# Shaping a minibinder for a PilZ domain protein

Our target is a PilZ domain-containing protein from an Anaerolineales bacterium: MSTQRKEPRKKLMAFTPVYDLRHKTLLGFVSDLTMKGAMVIGEKSVEVEKHFILGIEFPEAPPTMSATRIVVPARVAWCRQEEGPQNFNIGFEFTEVSAENGAVVEAVLARYQFRSVLDKSDLES

We start from this 64-residue minibinder: NELSFDEWAKEFIRPLERFFKELNEEEIEENMEIILRFMKKRLSPEDYEEFKKRLKEAYIKLKQ

Here is the predicted structure of the unmutated complex.
Amino acid sequence: MSTQRKEPRKKLMAFTPVYDLRHKTLLGFVSDLTMKGAMVIGEKSVEVEKHFILGIEFPEAPPTMSATRIVVPARVAWCRQEEGPQNFNIGFEFTEVSAENGAVVEAVLARYQFRSVLDKSDLES
Amino acid sequence: NELSFDEWAKEFIRPLERFFKELNEEEIEENMEIILRFMKKRLSPEDYEEFKKRLKEAYIKLKQ
Repeated sequence: MSTQRKEPRKKLMAFTPVYDLRHKTLLGFVSDLTMKGAMVIGEKSVEVEKHFILGIEFPEAPPTMSATRIVVPARVAWCRQEEGPQNFNIGFEFTEVSAENGAVVEAVLARYQFRSVLDKSDLES
Repeated sequence: NELSFDEWAKEFIRPLERFFKELNEEEIEENMEIILRFMKKRLSPEDYEEFKKRLKEAYIKLKQ
């Protein structure tokens, strides 16, 4: 019996904004996501150790999941300015991950990889 | 390669529209300013003006 499997190719997730829900402002866009935190590329620096209530708005979710947004408390673990466009990379550590939020993140990570707002390979002139 | 500017802009703006629906006019305008500053640094002047036009059109559509 032949068992030949292809690894499923992950879909490219559209741009995924991250919001400061207390102030209702955009912090930036997801560049990396794990079960424990997120890297966000944004316009402004943030203070290390500052706490936020993040809204992470996924453009789509798997059909088995009803939610396209998670609301997750987080703290700023680090913030670094990048060369080129003057953007900031922000490392957030989630301080609480509910079972529901964890299931959403796990399902997204199993099927998607994220578009980078810094990656110009998607734009051709 | 896989996205024209038109497709790229649509994918960028689409999730922002959902957030804007939860905001009042002042909050939307503040966030549009943040988005436009971000994009001005990375788009050509021509592409920036087209992106700005599309973002404003998305906002106007939400107000209808």

Let's look at the site. The target offers nonpolar surface at Phe15, Pro17, Phe29 and Val117, along with charged residues such as Glu43, Glu57 and Arg69. The binder meets it with two helices and the adjoining loops. Every structure and outcome I describe is computed, and none is measured.

## 1. L3F, P15S, L23Q

Our first variant carries L3F, P15S and L23Q, and the predicted verdict is strongly destabilizing for binding. The binder's Pro15 rested against target Pro17 and Pro59, while serine instead hydrogen-bonds to target Tyr19. The binder shifts, and its Phe12 leaves target Phe15, so lost nonpolar packing may be the cost.

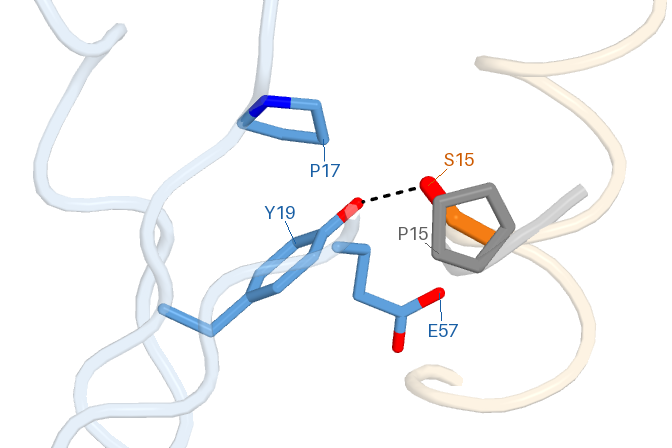
P15S, with the old side chain gray, the new one orange, and target Pro17, Tyr19 and Glu57 blue. Here and below, any dashes link polar atoms that lie close in one sampled model; the text goes by what most predictions agree on, which may be fewer bonds.

## 2. L3D, F5I, F19M

Here's my read on L3D, F5I and F19M: a predicted loss in affinity. Binder position 3 lets go of target Arg115, and position 5 stays off the interface. Methionine keeps the old ring's contact with target Tyr19 but misses Lys24, and the binder moves.

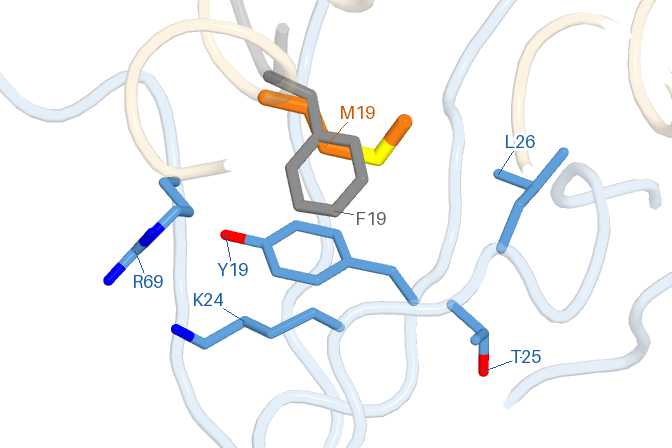
F19M beside target Tyr19 and Lys24.

## 3. F5H, F19Y, E27D

With F5H, F19Y and E27D, computed binding comes out far weaker than for the current lead. Histidine makes no lasting contact, and aspartate still touches target Lys24. Tyrosine adds just a hydroxyl, yet loses that lysine, while in the altered pose binder Arg18 stops packing against target Glu57.

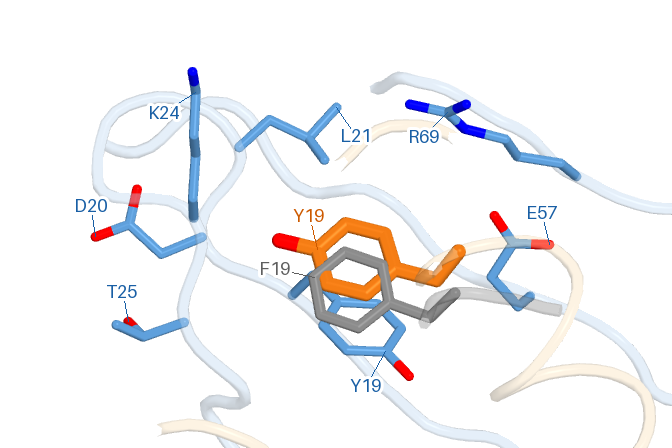
F19Y near target Tyr19, Lys24 and Glu57.

## 4. E11K, R42L, L43Y

Carrying E11K, R42L and L43Y, the binder forms a much weaker modelled interaction. Lysine gains a salt bridge to target Glu60, and both new loop residues reach target Phe15. But the binder repositions, and its Arg18 loses a hydrogen bond to the target's Pro59 backbone, which may outweigh those gains.

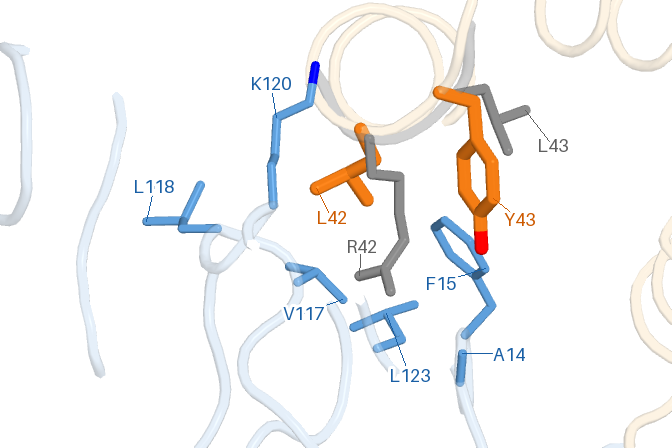
R42L and L43Y near target Phe15, Val117 and Leu118.

## 5. L16N, L23D, R37D

Once L16N, L23D and R37D go in, we expect far looser binding. The binder can't be placed reliably, so I can only infer why. Leucines that covered target Pro17 and Lys24 turn polar, and an acid replaces the arginine near target Glu43.

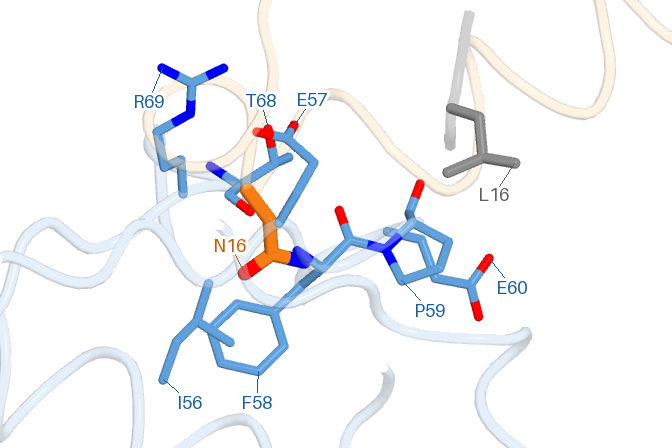
L16N overlaid on the earlier pose, with target Glu57, Phe58 and Pro59.

## 6. L3K, F12I, R18L

The prediction for L3K, F12I and R18L is severely impaired binding, with no dependable pose. Consider what goes missing. Binder Phe12 lay against target Phe15, Phe29 and Val117. Binder Arg18 paired with target Glu57 and hydrogen-bonded to the backbone of Phe58 and Pro59, and a leucine side chain can do neither.

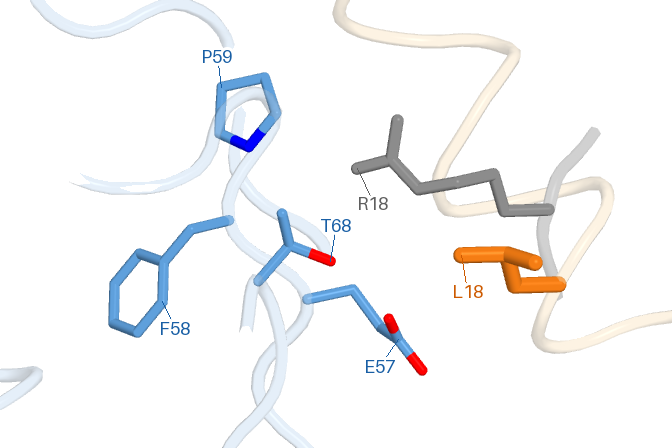
R18L with target Glu57, Phe58 and Pro59.

## 7. E11K, R18M, R42K

Next come E11K, R18M and R42K, computed to be strongly destabilizing for binding. Again the placement is uncertain. Methionine has much of arginine's length but lacks its charge and hydrogen-bond donors, so I suspect length alone is not enough beside target Glu57.

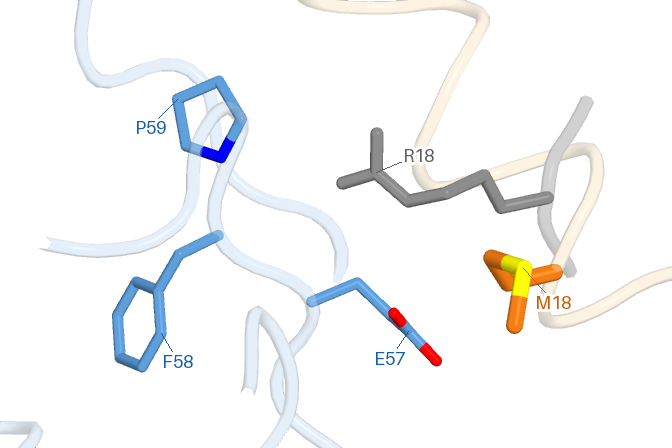
R18M with target Glu57, Phe58 and Pro59.

## 8. E11D, I35V, K41F

My read on E11D, I35V and K41F is a predicted gain in affinity. Aspartate forms a salt bridge with target Arg115, while valine, like the isoleucine before it, only grazes target Leu26. Phenylalanine settles against target Pro85, a natural partner for an aromatic ring, and binder Arg37 takes over the old lysine's bridge to target Glu43. We can't divide the credit, and all three mutations pass into the current lead.

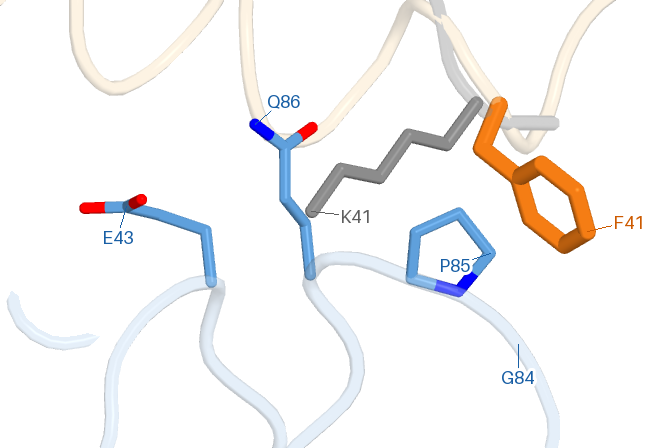
K41F beside target Glu43, Pro85 and Gln86.

## 9. F12T, E22L, F38R

With F12T, E22L and F38R, predicted binding comes out far weaker than for our new lead, and no clear pose emerges. We remove a salt bridge to target Arg69 and both rings that met target Phe29. Arginine probably also fits poorly against target Ile41 and Val117.

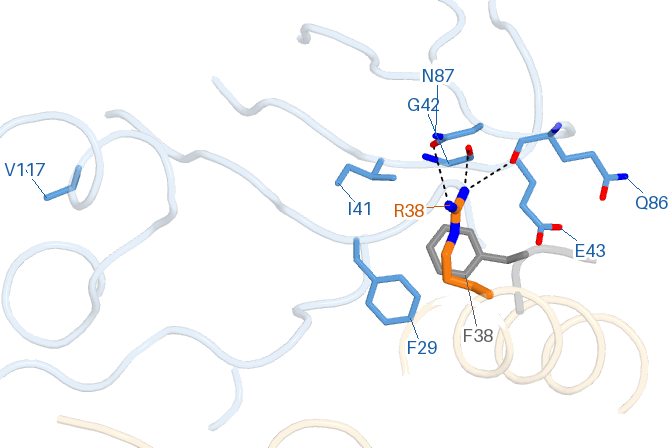
F38R among target Phe29, Ile41, Glu43 and Val117.

## 10. L3D, E22D, F38M

Carrying L3D, E22D and F38M, the binder roughly matches the current lead in computed binding. Its Asp3 makes no stable contact, and its Asp22 still reaches target Arg69. Methionine retains target Phe29, Gly42 and Glu43 but gives up Ile41 and Val117. New backbone hydrogen bonds elsewhere may compensate. We keep the current lead.

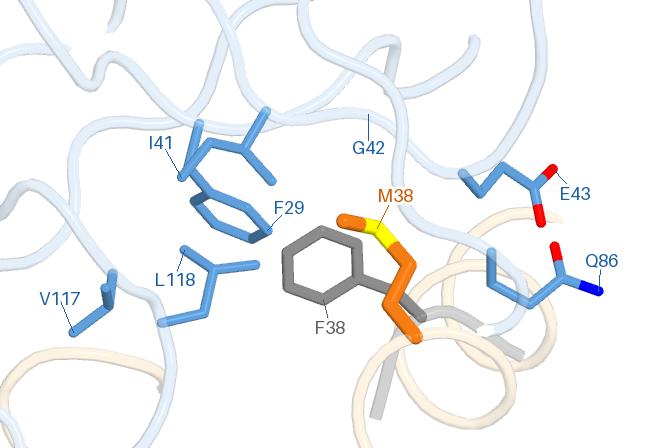
F38M among target Phe29, Gly42 and Glu43.

## 11. N1S, E2N, L3F

Once N1S, E2N and L3F go in, the binder is predicted to hold more tightly. Its first two residues stay free, but Phe3 now lies against target Asp122 and Leu123, where leucine had merely brushed target Arg115. That packing is the likeliest explanation, although context matters: in variant 1 the same ring landed elsewhere. This becomes the current lead.

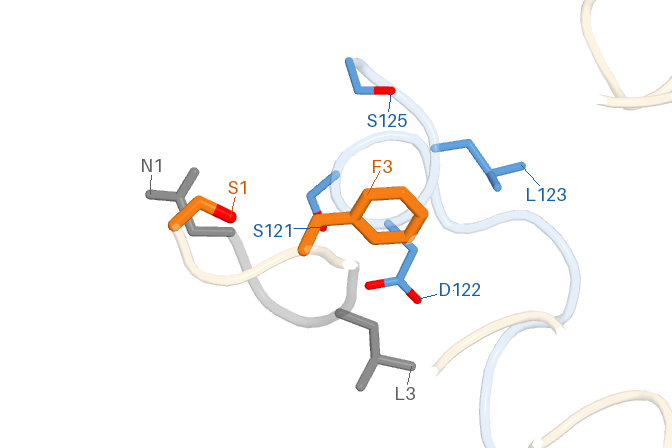
L3F and N1S with target Asp122 and Leu123.

## 12. W8Q, L23Q, M39F

For W8Q, L23Q and M39F, the model gives greatly impaired binding. Binder Trp8 covered target Phe15 and Leu123, and its replacement holds neither. The binder's Phe39 reaches target Phe15 and Phe29, and its Gln23 hydrogen-bonds to the target's Lys24 backbone, but these apparently can't make up the difference.

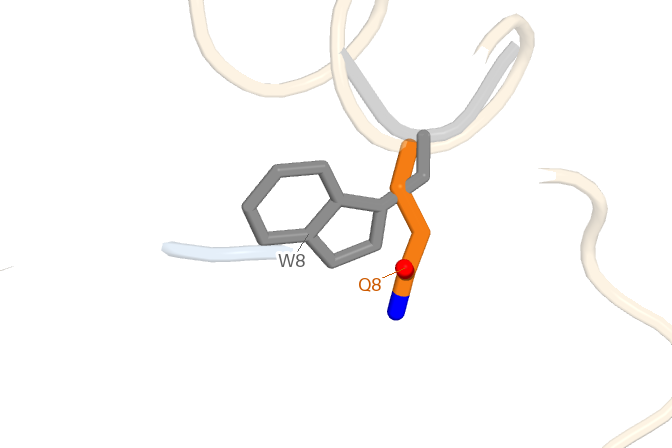
W8Q, with no target residue close enough to draw.

## 13. W8Q, E30K, M39F

Now take W8Q, E30K and M39F, where the predicted verdict is destabilizing for binding. The tryptophan's contacts vanish again, and the lysine leans on target Thr25. The loss is smaller than in variant 12, which could reflect either keeping binder Leu23 or adding that lysine.

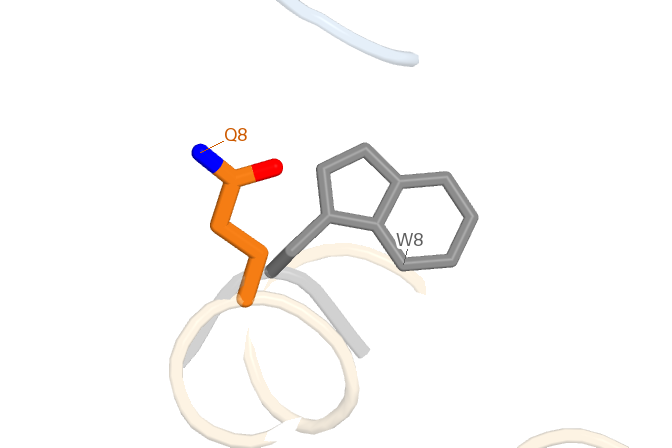
W8Q in this variant, with no target residue within drawing range.

## 14. W8Q, F12L, F41K

I read W8Q, F12L and F41K as a large expected loss in affinity. No trustworthy pose remains. Both rings that met target Phe15 are gone, along with the one on target Pro85 and Gln86, so too little packing probably survives.

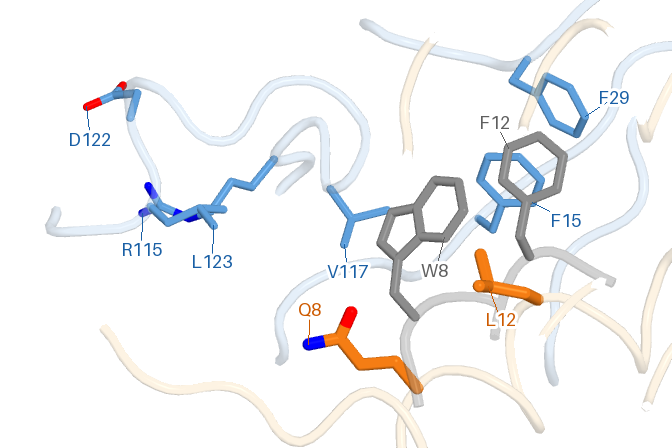
F12L and W8Q with target Phe15, Phe29 and Leu123.

## 15. R18H, L23M, F38Y

With R18H, L23M and F38Y, modelled binding comes out far weaker. Histidine still touches target Glu57, but without arginine's salt bridge or backbone hydrogen bonds. Tyrosine trades target Gly42, Glu43 and Val117 for Leu118. Methionine adds a contact with target Tyr19, seemingly too little to compensate.

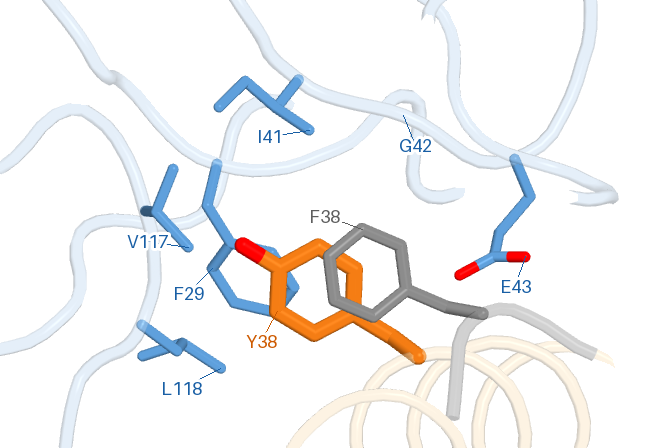
F38Y among target Phe29, Ile41 and Leu118.

## 16. F3L, D11N, R37T

Carrying F3L, D11N and R37T, the binder forms a much weaker predicted interaction. Leucine only skims target Asp122 and Leu123, and threonine loses the salt bridge to target Glu43. Asparagine keeps the contact with target Phe15, so the other two are my main suspects.

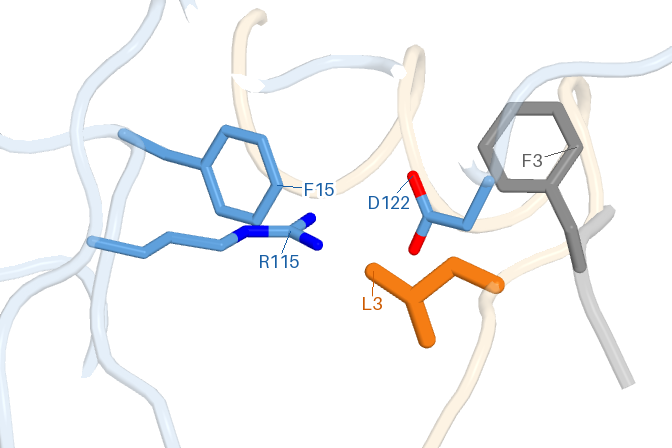
F3L with target Phe15, Arg115 and Asp122.

## 17. D11P, F12L, L23K

Once D11P, F12L and L23K go in, computed binding is far looser, and the pose is unresolved. Proline may disturb the binder's first helix, just where leucine replaces the ring facing target Phe15 and Phe29. The new lysine might also repel target Lys24.

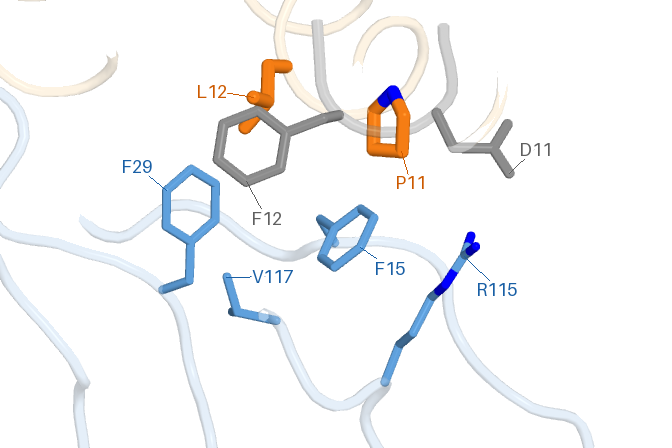
F12L and D11P overlaid on the earlier pose, with target Phe15 and Phe29.

## 18. R18L, R37L, F38M

The prediction for R18L, R37L and F38M is severely impaired binding. The salt bridges to target Glu57 and Glu43 disappear, and the binder moves so that its Leu18 meets target Ile41 and Asn87. Since F38M was tolerated in variant 10, I suspect the missing arginines.

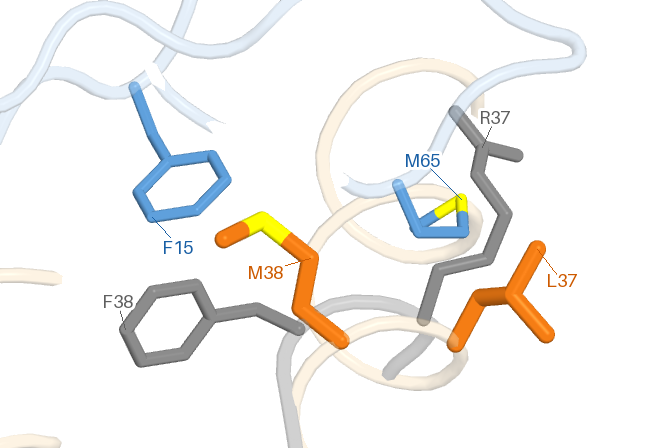
F38M and R37L with target Phe15 and Met65.

## What this target wants

The best design is variant 11, which carries N1S, E2N, L3F, E11D, I35V and K41F. It has a confidently modelled interface and is predicted to bind far better than the start.

Here is its sequence: SNFSFDEWAKDFIRPLERFFKELNEEEIEENMEIVLRFMKFRLSPEDYEEFKKRLKEAYIKLKQ

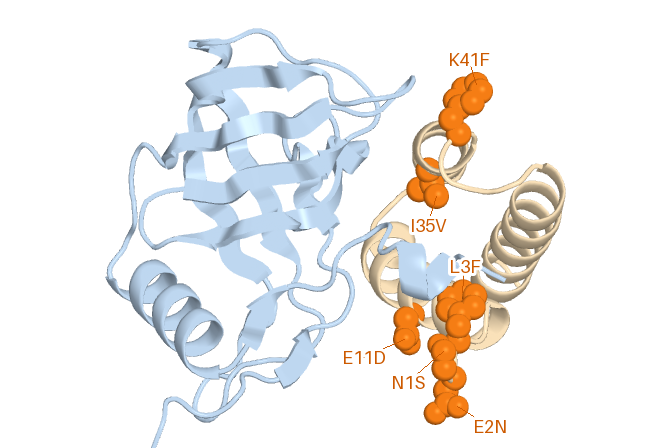
The final complex, with the target pale blue, the binder pale orange and the changed side chains as orange spheres.

Because the mutations came in groups, the lessons for single positions are inferences. The predictions favor an aromatic center, with binder Trp8 and Phe12 around target Phe15. They also favor binder Phe38 against target Phe29 and Ile41, though methionine can serve in some settings. Toward the edges, they favor phenylalanine at binder positions 3, 19 and 41, facing target Leu123, Tyr19 and Pro85 respectively.

Around that packing, they favor matched charges: binder Arg18 at target Glu57 and the neighboring backbone, binder Arg37 at target Glu43, and an acid at binder position 22 for target Arg69. They disfavor variants that strip the rings from binder positions 8 or 12, replace either of those arginines, or make binder Pro15, Leu16 or Leu23 polar, even when new contacts appear elsewhere.